The target was a DUF7673 domain-containing protein: MITLKASANDIERALHELHELASSGTGSDARHAGNFLLALWDGELNPLNVSEFQYLDPNHMRQALQLFTFLMTTGTSLKKFMSADAIDQVADNLSRLNCQSYTGWDYGNGSSETIVRPAAQTLP

The starting binder was an antibody Fv, with its heavy chain (HC) and light chain (LC) each numbered sequentially: VH: EVQLVQSGAEVKKPGASVKVSCKASGYTFTTGWIHWVRQAPGQGLEWIGGIEPKNGKTKYRQKFQGRVTMTADTSTSTVYMELSSLRSEDTAVYYCARFRTIRDEDGKVVPDYVWGQGTLVTVSS VL: DVQVTQSPSSLSASVGDRVTITCRSSQSSLFSFIFKSLSWYLHKPGKAPQLLIYEASKRASGVPDRFSGSGSGTDFTLTISSLQPEDFATYYCMQALGEEYTFGQGTKVEIK

Structure prediction before any mutation:
């Protein structure tokens, strides 16, 4: 059972740890955290795929729900707490992960397909 | 490395408009924001606004809202700032700049803070 | 609108002195976790601003270690541990939150 009660310090830790995962991590959890933060930043440009997001690991999911609940219940925006550069670090890492993971297509947040490098490279 | 190269100096009369260009060289033009900052003689640095070239989204300091328009042409890696209804207090050096960090080949976050060379705009009555 | 106030607006110091410049943001400090969104610039007439410190405390490439930044939330400090003749300049902090960027009004450092 996930409790959503959180102190100010818990919310601060949640944002910091989610950002660290999303900006520096690898694998599916980094992608899920990245898509979550991008959606909080600008959901019109970055809609969240809940069907994929649900697979975020339980510890970071708890933090995501705490952060989400805080922002929604206080009516504040993620933009009050971080800069465009900080969210760009998330977008850059997500782009890097997606480039390494794709076979021949330009979108793919939520794709689990293993993809070799772009066309100018050979398989090992 | 990213370089930002701006158009040349301009002399304008009050009431006119000026359009300054800023051409980026580098492979990350469409990621992040390009900002415009000015410095009037004897004054400090003043952020005017910025544009995200990827989607054309802009944000302007309230003081400039209604007088400034920023646009981007991704095919030429160029952003533009147009300031209308010029007054003598708009005389300044105008800079375009990037204020971001990037990830290097080793995965480390490093600064990629770049300024254009500046464009002097003189508004004289 | 976020406002950023630098202190002092000017100072005079001798070579070798320790210099401290502060920057305070009007942004609410409800949480101390406002990401280290503050940078410090050195600006000399006729040149573009030079980045000294990014993310509140990280030195830019090539910046001497006499420059250090600290702080979080709404209060930030640039320290020059031993002022050198080339450090005569105007110093600016810049805070970035959301898509908005705000410069402090500047601190002019004059060598006695």
């Amino acid at each position: 059972m996930i409790t959503l009660k959180a102190s100010a310090n818990d919310i601060e830790r949640a944002l910091h740890e989610l950002h660290e995962l999303a900006s520096s991590g690898t694998g599916s959890d980094a992608r899920h955290a990245g898509n979550f933060l991008l959606a909080l930043w600008d959901g019109e440009l970055n809609p969240l795929n809940v069907s994929e997001f649900q697979y975020l690991d339980p510890n970071h999911m708890r933090q995501a729900l705490q952060l989400f609940t805080f922002l929604m219940t206080t009516g504040t925006s993620l933009k009050k707490f971080m800069s465009a550069d900080a969210i760009d670090q998330v977008a850059d890492n997500l782009s890097r992960l997606n480039c390494q993971s794709y076979t021949g297509w330009d979108y793919g947040n939520g794709s689990s397909e293993t993809i070799v490098r772009p066309a100018a490279q050979t398989l090992p | 490395e990213v370089q930002l190269v701006q158009s040349g100096a301009e002399v304008k009369k009050p009431g006119a408009s000026v359009k300054v260009s800023c051409k980026a060289s580098g492979y990350t033009f469409t990621t992040g924001w390009i900002h415009w900052v000015r410095q009037a003689p004897g004054q400090g640095l003043e952020w005017i606004g910025g544009i995200e070239p990827k989607n054309g989204k802009t944000k302007y300091r309230q003081k400039f809202q209604g007088r400034v328009t920023m646009t981007a042409d991704t095919s030429t890696s160029t952003v533009y700032m147009e300031l209308s209804s010029l007054r003598s207090e708009d005389t300044a050096v105008y800079y375009c700049a990037r204020f971001r960090t990037i990830r290097d080949e080793d995965g480390k976050v490093v600064p990629d803070y770049v300024w254009g060379q500046g464009t002097l705009v003189t508004v004289s009555s | 609108d976020v406002q950023v106030t630098q202190s002092p607006s000017s100072l005079s110091a001798s070579v070798g002195d320790r210099v401290t410049i502060t920057c305070r943001s009007s942004q609410s400090s409800l949480f101390s976790f406002i990401f280290k969104s503050l940078s410090w610039y050195l600006h000399k007439p006729g040149k573009a601003p030079q980045l000294l410190i990014y993310e509140a405390s990280k030195r830019a490439s090539g910046v001497p270690d006499r420059f250090s930044g600290s702080g979080s939330g709404t209060d930030f400090t640039l320290t020059i541990s031993s002022l050198q003749p080339e450090d005569f300049a105007t110093y600016y902090c810049m805070q970035a939150l959301g898509e908005e960027y705000t410069f402090g009004q500047g601190t002019k450092v004059e060598i006695k």

All structures and binding effects described here were computed, and none were measured.

## Mutant 1: LC Q27D and F31W

Once LC Q27D and F31W were made, the predicted interaction with the target stayed about as strong as in the starting design. The tryptophan, in CDR-L1, kept the phenylalanine's packing against target A8, F70 and F81 and also reached I11. LC D27 gave up a faint contact with target K80. The added packing came with no net gain, and neither mutation was kept.

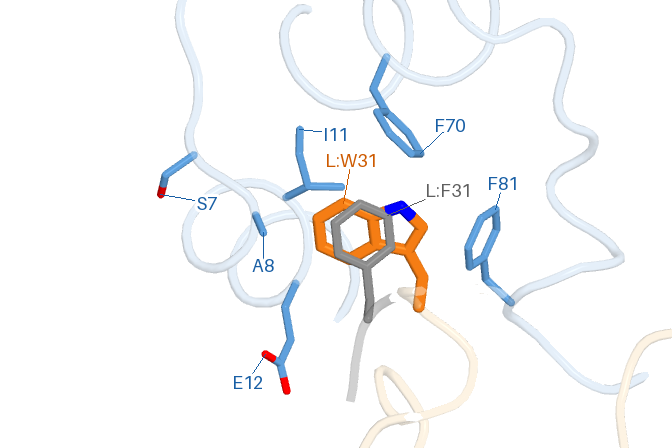
LC F31W, with the old side chain in gray, the new one in orange, and target residues including A8, I11, F70 and F81 in blue. Dashes in these pictures mark polar contacts in a single prediction; only those that persist from model to model count as bonds in the text.

## Mutant 2: HC V109L

For the HC V109L mutant, predicted binding improved. The valine, in CDR-H3, had only brushed target Q89, and the longer leucine brushed S24 as well. The clearer changes lay elsewhere: HC R100 gained a salt bridge to target D85, HC T101 traded its hydrogen bond to target Q89 for packing, and LC K36 settled against target H19. The benefit may therefore have been indirect. This became the best design so far.

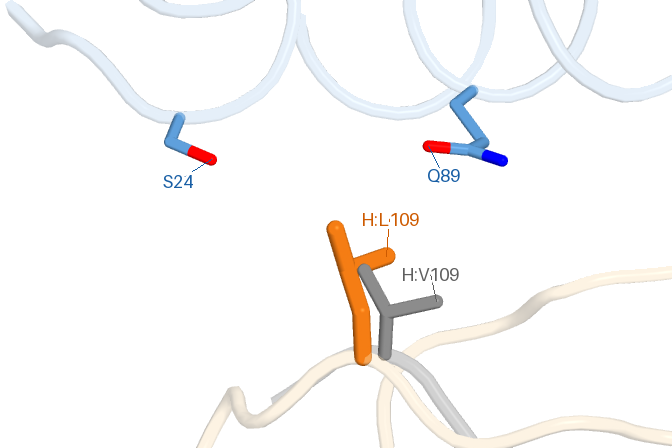
HC V109L beside target S24 and Q89.

## Mutant 3: HC T101M and LC F31Y

Due to HC T101M and LC F31Y, the modelled interaction was undermined. HC T101 had hydrogen-bonded to target D85 through both backbone and side chain, whereas methionine, which has no hydroxyl, kept only the packing against target Q89. LC Y31 still met target A8 and F70 and added T74. The binder shifted, and HC R100 lost its salt bridge to target D85. The losses at that aspartate were a plausible cause, though neither mutation was tested alone. Both were dropped.

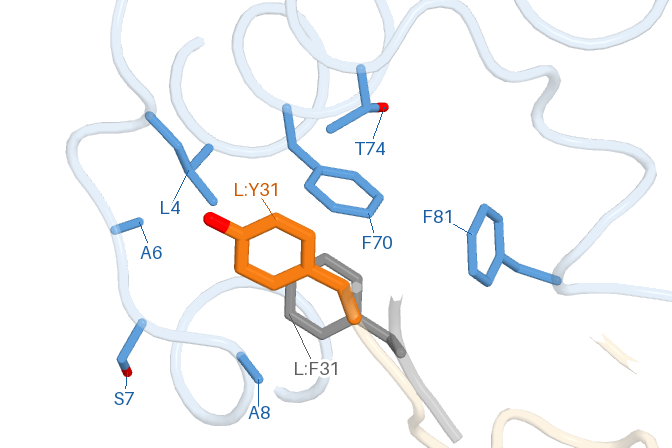
LC F31Y among target residues including A8, F70, T74 and F81.

## Mutant 4: HC K54I and R100T

The changes were HC K54I and R100T, and the predicted effect was a looser hold on the target. HC R100 had formed salt bridges with target D85 and D92 while lying against D88, and the short, neutral threonine kept none of this. HC I54 merely grazed target R117, where the lysine had made no lasting contact. The binder moved, and HC T101 lost its hydrogen bonds to target D85, although LC Y101 now bonded to that residue. Taking a positive charge away from this acidic helix seemed the likelier fault. Neither mutation was kept.

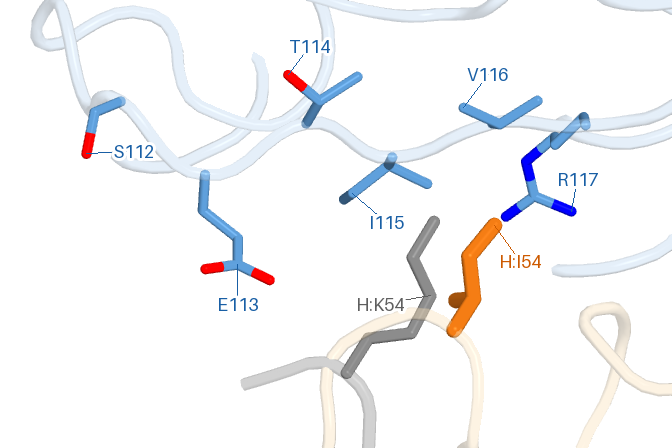
HC K54I near the target stretch from S112 to R117.

## Mutant 5: HC D112S and LC F35H

With HC D112S and LC F35H installed, the antibody was predicted to be a superior binder. The contacts did not explain why. LC F35 had rested against target L15, H16, H19 and M82, with a backbone hydrogen bond to F81, yet the histidine made no stable contact. HC position 112 had none before or after. Neither mutation could be credited separately, and both entered the best design so far.

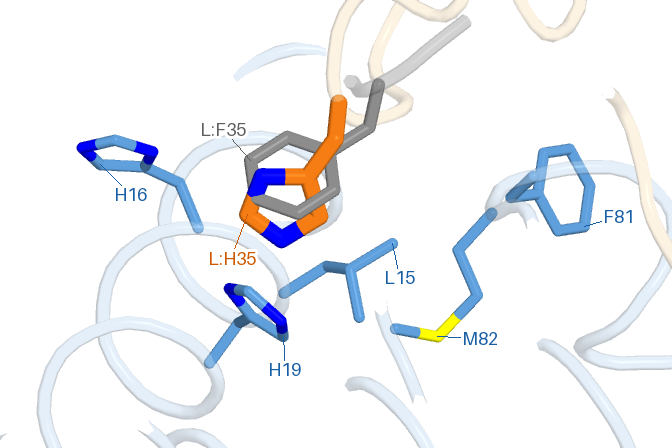
LC F35H with target L15, H16, H19, F81 and M82.

## Mutant 6: LC I34G

Once LC I34G was made, the computed interaction remained much as in the best design so far. The isoleucine, in CDR-L1, had only skimmed target K80 and F81, and glycine lost even that. The side chain appeared dispensable, but the mutant was not adopted.

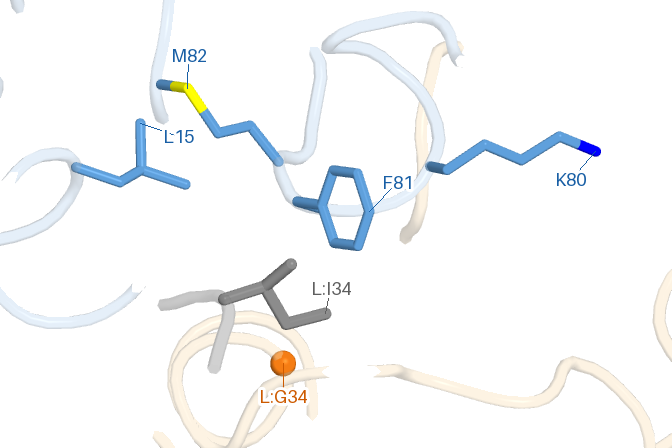
LC I34G near target L15, K80, F81 and M82.

## Mutant 7: HC R100S

For the HC R100S mutant, predicted binding deteriorated. Serine touched target D85 but could not replace the arginine's salt bridges to D85 and D92. HC T101 also lost its hydrogen bonds to target D85, and HC K57 its salt bridge to target D42. New contacts from HC W33 and H35 did not compensate. This single mutation isolated the value of the arginine, probably a matter of both charge and reach, and it was discarded.

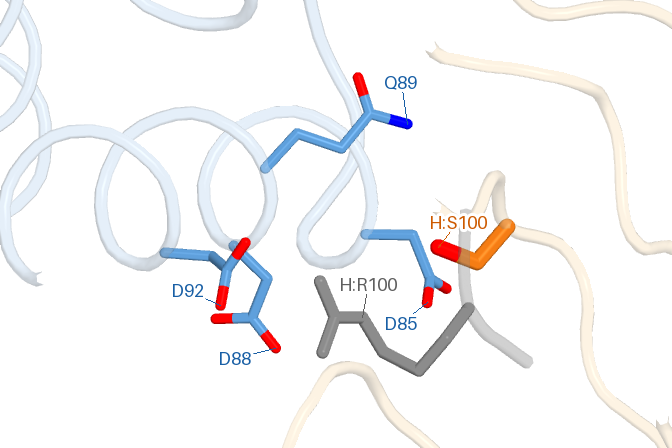
HC R100S facing target D85, D88, Q89 and D92.

## Mutant 8: HC R100S and LC Y101D

Due to HC R100S and LC Y101D, the predicted interaction was severely undermined. The binder could not be placed reliably, so its new contacts were unknown. Since HC R100S alone had cost less, the CDR-L3 mutation probably added to the damage. LC Y101 had lain just within reach of target D85, which an aspartate might repel. The pair was dropped.

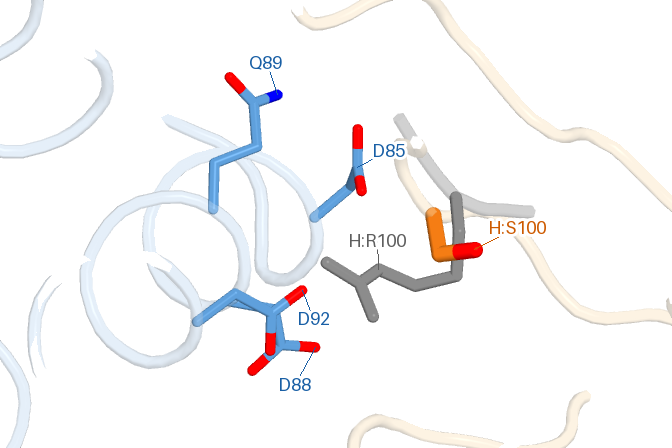
HC R100S with target D85, D88, Q89 and D92, the mutant overlaid on the earlier design's pose.

## Mutant 9: HC T101K and L109H

Here the changes were HC T101K and L109H, and the modelled hold on the target became looser. The lysine kept the backbone hydrogen bond to target D85 and replaced the hydroxyl's bond with a salt bridge. The histidine packed against target S23 and Q89, which leucine had only brushed. These contacts looked favorable and did not account for the result, a reminder that a new salt bridge need not improve a design. Neither mutation was kept.

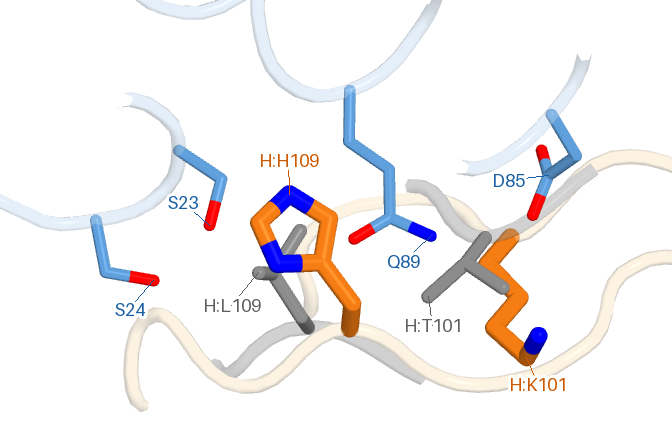
HC T101K and L109H with target S23, S24, D85 and Q89.

## Mutant 10: HC T101K and R103Q

With HC T101K and R103Q installed, the antibody was predicted to be an inferior binder. In a shifted pose, HC K101 made a backbone hydrogen bond to target Q89 in place of threonine's bonds to D85. HC Q103 bonded to the backbone of target S24, where arginine had engaged S23 and N93. Removing a like charge beside target R96 might have helped, but any such relief was apparently outweighed, perhaps because HC R100 also let go of target D85. Both mutations were set aside.

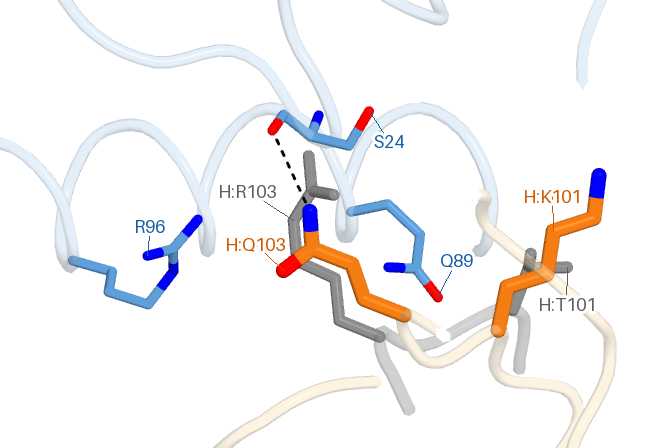
HC R103Q and T101K with target S24, Q89 and R96, the old binder overlaid on the new pose.

## Mutant 11: LC E99W

Once LC E99W was made, the predicted interaction was greatly weakened. The glutamate, in CDR-L3, had both packed against target K79 and formed a salt bridge with it. Tryptophan lay against target K79 and W41 but offered no negative charge. Extra aromatic surface seemed a poor exchange for the ion pair, and the glutamate stayed.

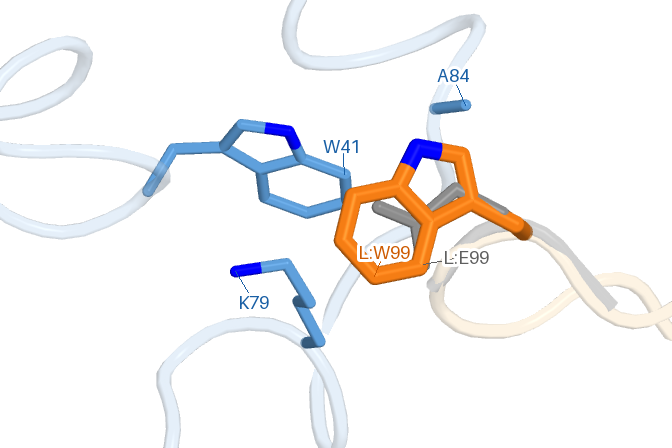
LC E99W with target W41, K79 and A84.

## Mutant 12: LC E99L

For the LC E99L mutant, binding was expected to deteriorate. Leucine kept the packing against target K79 without the salt bridge, and LC F31 lost contact with target F70. Both neutral replacements thus pointed to the importance of the charge, with tryptophan's bulk perhaps explaining its larger penalty. The mutant was not kept.

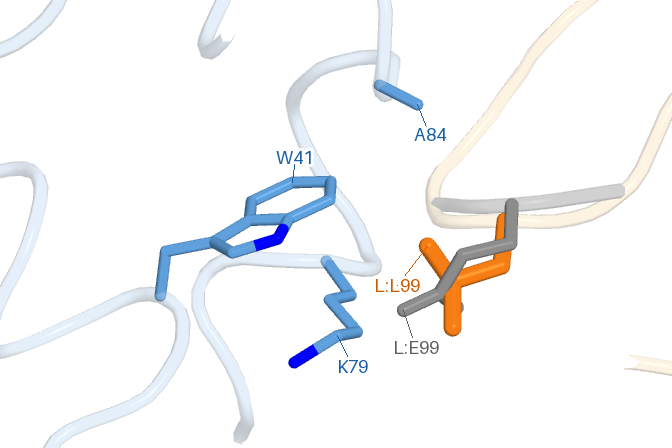
LC E99L with target W41, K79 and A84.

## Mutant 13: LC G98H and E99W

Due to LC G98H and E99W, the computed interaction was badly undermined. The backbone of LC G98 had hydrogen-bonded to the backbones of target K79, M82 and A84. Histidine lost the bond to K79, though it packed against that residue and target W41. The salt bridges from LC E99 to target K79 and from HC K57 to target D42 also vanished. LC E99W was already very costly alone, so the histidine's share remained unclear. Both were dropped.

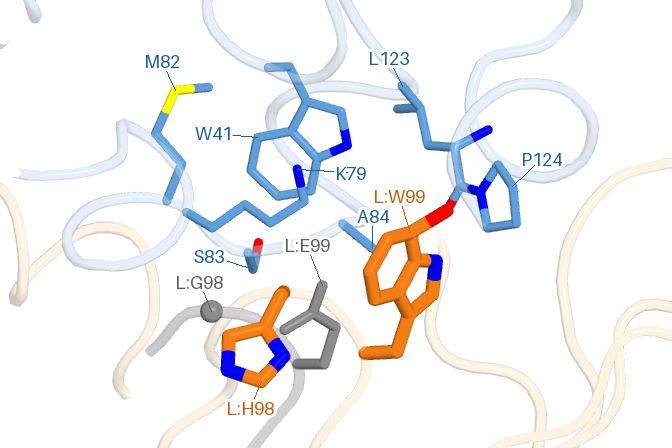
LC G98H and E99W with target residues including W41, K79, M82 and A84.

## Mutant 14: HC R100S and LC H35W

The mutations were HC R100S and LC H35W, and the predicted result was a looser hold. As in mutant 7, the salt bridges to target D85, D92 and D42 were lost, along with the hydrogen bonds from HC T101 to target D85. LC W35 just grazed target E12, where histidine had made no stable contact, and evidently could not make up for the missing arginine. The best design so far was unchanged.

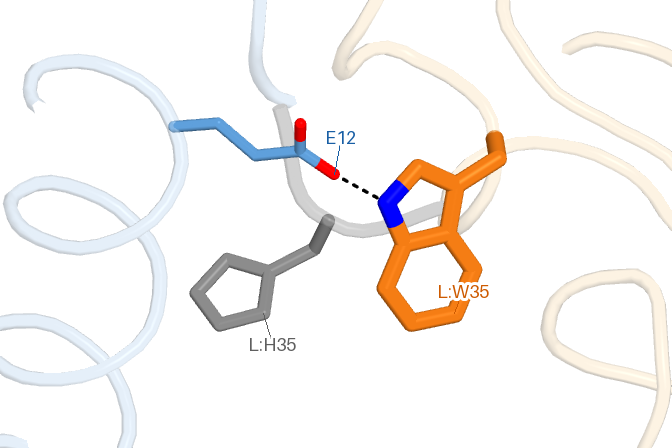
LC H35W near target E12, the old binder overlaid on the new pose.

## Mutant 15: LC A96I

With LC A96I installed, the antibody was predicted to be a roughly equivalent binder. Isoleucine turned a glancing CDR-L3 contact with target S83 into packing. Elsewhere, HC R103 gained packing against target S24, while LC F33 lost it against target F81. There seemed to be room for the larger side chain but no clear reward, and alanine stayed.

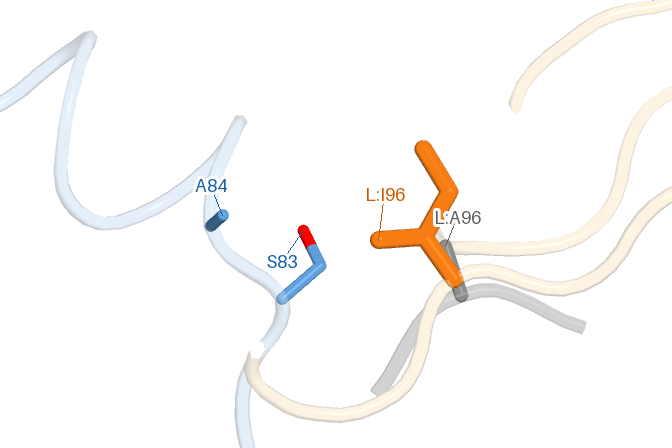
LC A96I beside target S83 and A84.

## Mutant 16: HC W33R and LC I34G

Once HC W33R and LC I34G were made, the predicted interaction was strengthened. The tryptophan, in CDR-H1, had hardly reached target A84 and D88. Arginine packed against both and formed a salt bridge with D88, bringing another positive charge to the acidic helix. LC G34 kept only a faint contact with target F81. Because LC I34G alone had made little difference on the same design, the arginine probably supplied the gain. Both mutations entered the best design so far.

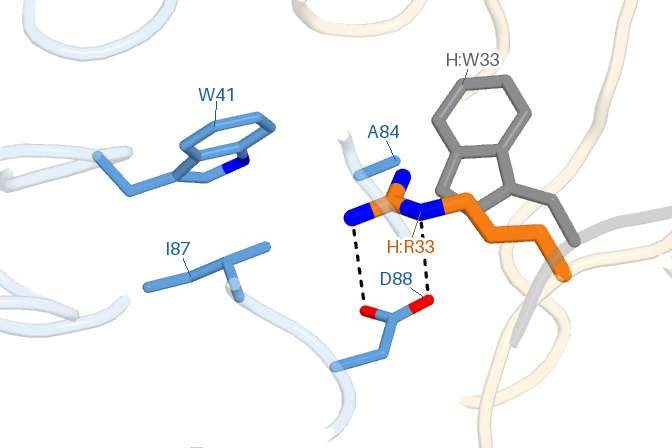
HC W33R with target W41, A84, I87 and D88.

## Mutant 17: HC R100Y and LC S32A

For the mutant carrying HC R100Y and LC S32A, modelled binding deteriorated. Tyrosine lay against target D92 and hydrogen-bonded to it, but the arginine's salt bridges to D85 and D92 were gone. LC A32 kept the backbone hydrogen bond to target E12 and lost the one made by serine's hydroxyl. Either loss could have mattered, and neither mutation was kept.

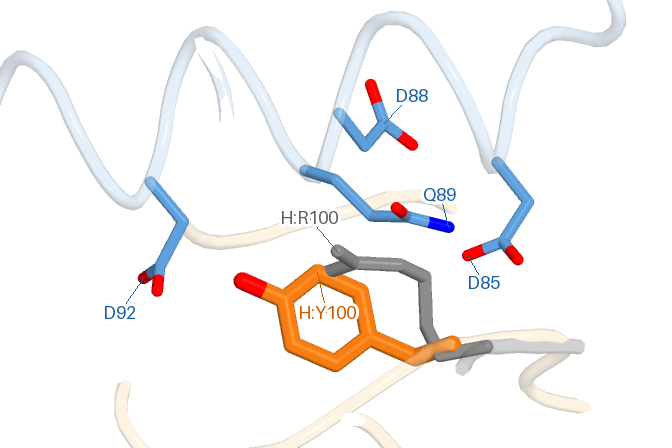
HC R100Y facing target D85, D88, Q89 and D92.

## The final design

The best design overall was mutant 16, carrying HC W33R, V109L and D112S with LC I34G and F35H. It was predicted to bind far better than the starting design, and its interface was modelled with confidence.

Its sequence was: VH: EVQLVQSGAEVKKPGASVKVSCKASGYTFTTGRIHWVRQAPGQGLEWIGGIEPKNGKTKYRQKFQGRVTMTADTSTSTVYMELSSLRSEDTAVYYCARFRTIRDEDGKLVPSYVWGQGTLVTVSS VL: DVQVTQSPSSLSASVGDRVTITCRSSQSSLFSFGHKSLSWYLHKPGKAPQLLIYEASKRASGVPDRFSGSGSGTDFTLTISSLQPEDFATYYCMQALGEEYTFGQGTKVEIK

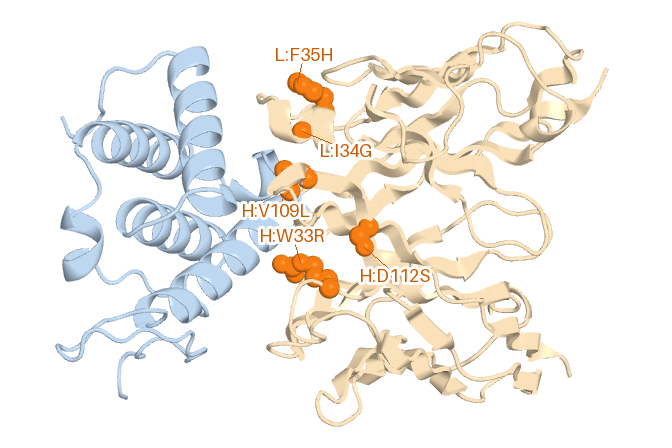
The whole final complex, with the target in pale blue, the binder in pale orange, and side chains that differ from the start as orange spheres.

## What the predictions favored

Along the target's acidic helix, the predictions favored long, positive side chains at particular positions: HC R100 for target D85 and D92, and HC R33 for target D88. At HC 101 they favored threonine, hydrogen-bonded to target D85, although its lysine and methionine replacements were tested only alongside other mutations. Leucine was preferred to valine at HC 109, on the edge of the interface. Target K79 called for a negative partner, LC E99, next to the backbone hydrogen bonds of LC G98, while HC K57 paired with target D42.

CDR-L1 supplied aromatic packing and a small polar anchor. LC F31 covered target I11, F70 and F81, and LC S32 hydrogen-bonded to target E12. LC F33 ended up against target L15, H16, H19, M82 and A86, the patch first occupied by LC F35, and large hydrophobic side chains appeared unnecessary at LC 34 and 35.

Above all, the predictions argued against replacing HC R100 or LC E99 with neutral residues, and probably against placing an acid at LC 101, near target D85. Mutants with added bulk at LC 31 or 96 brought no predicted gain, and extra packing did not make up for the loss of the key salt bridges.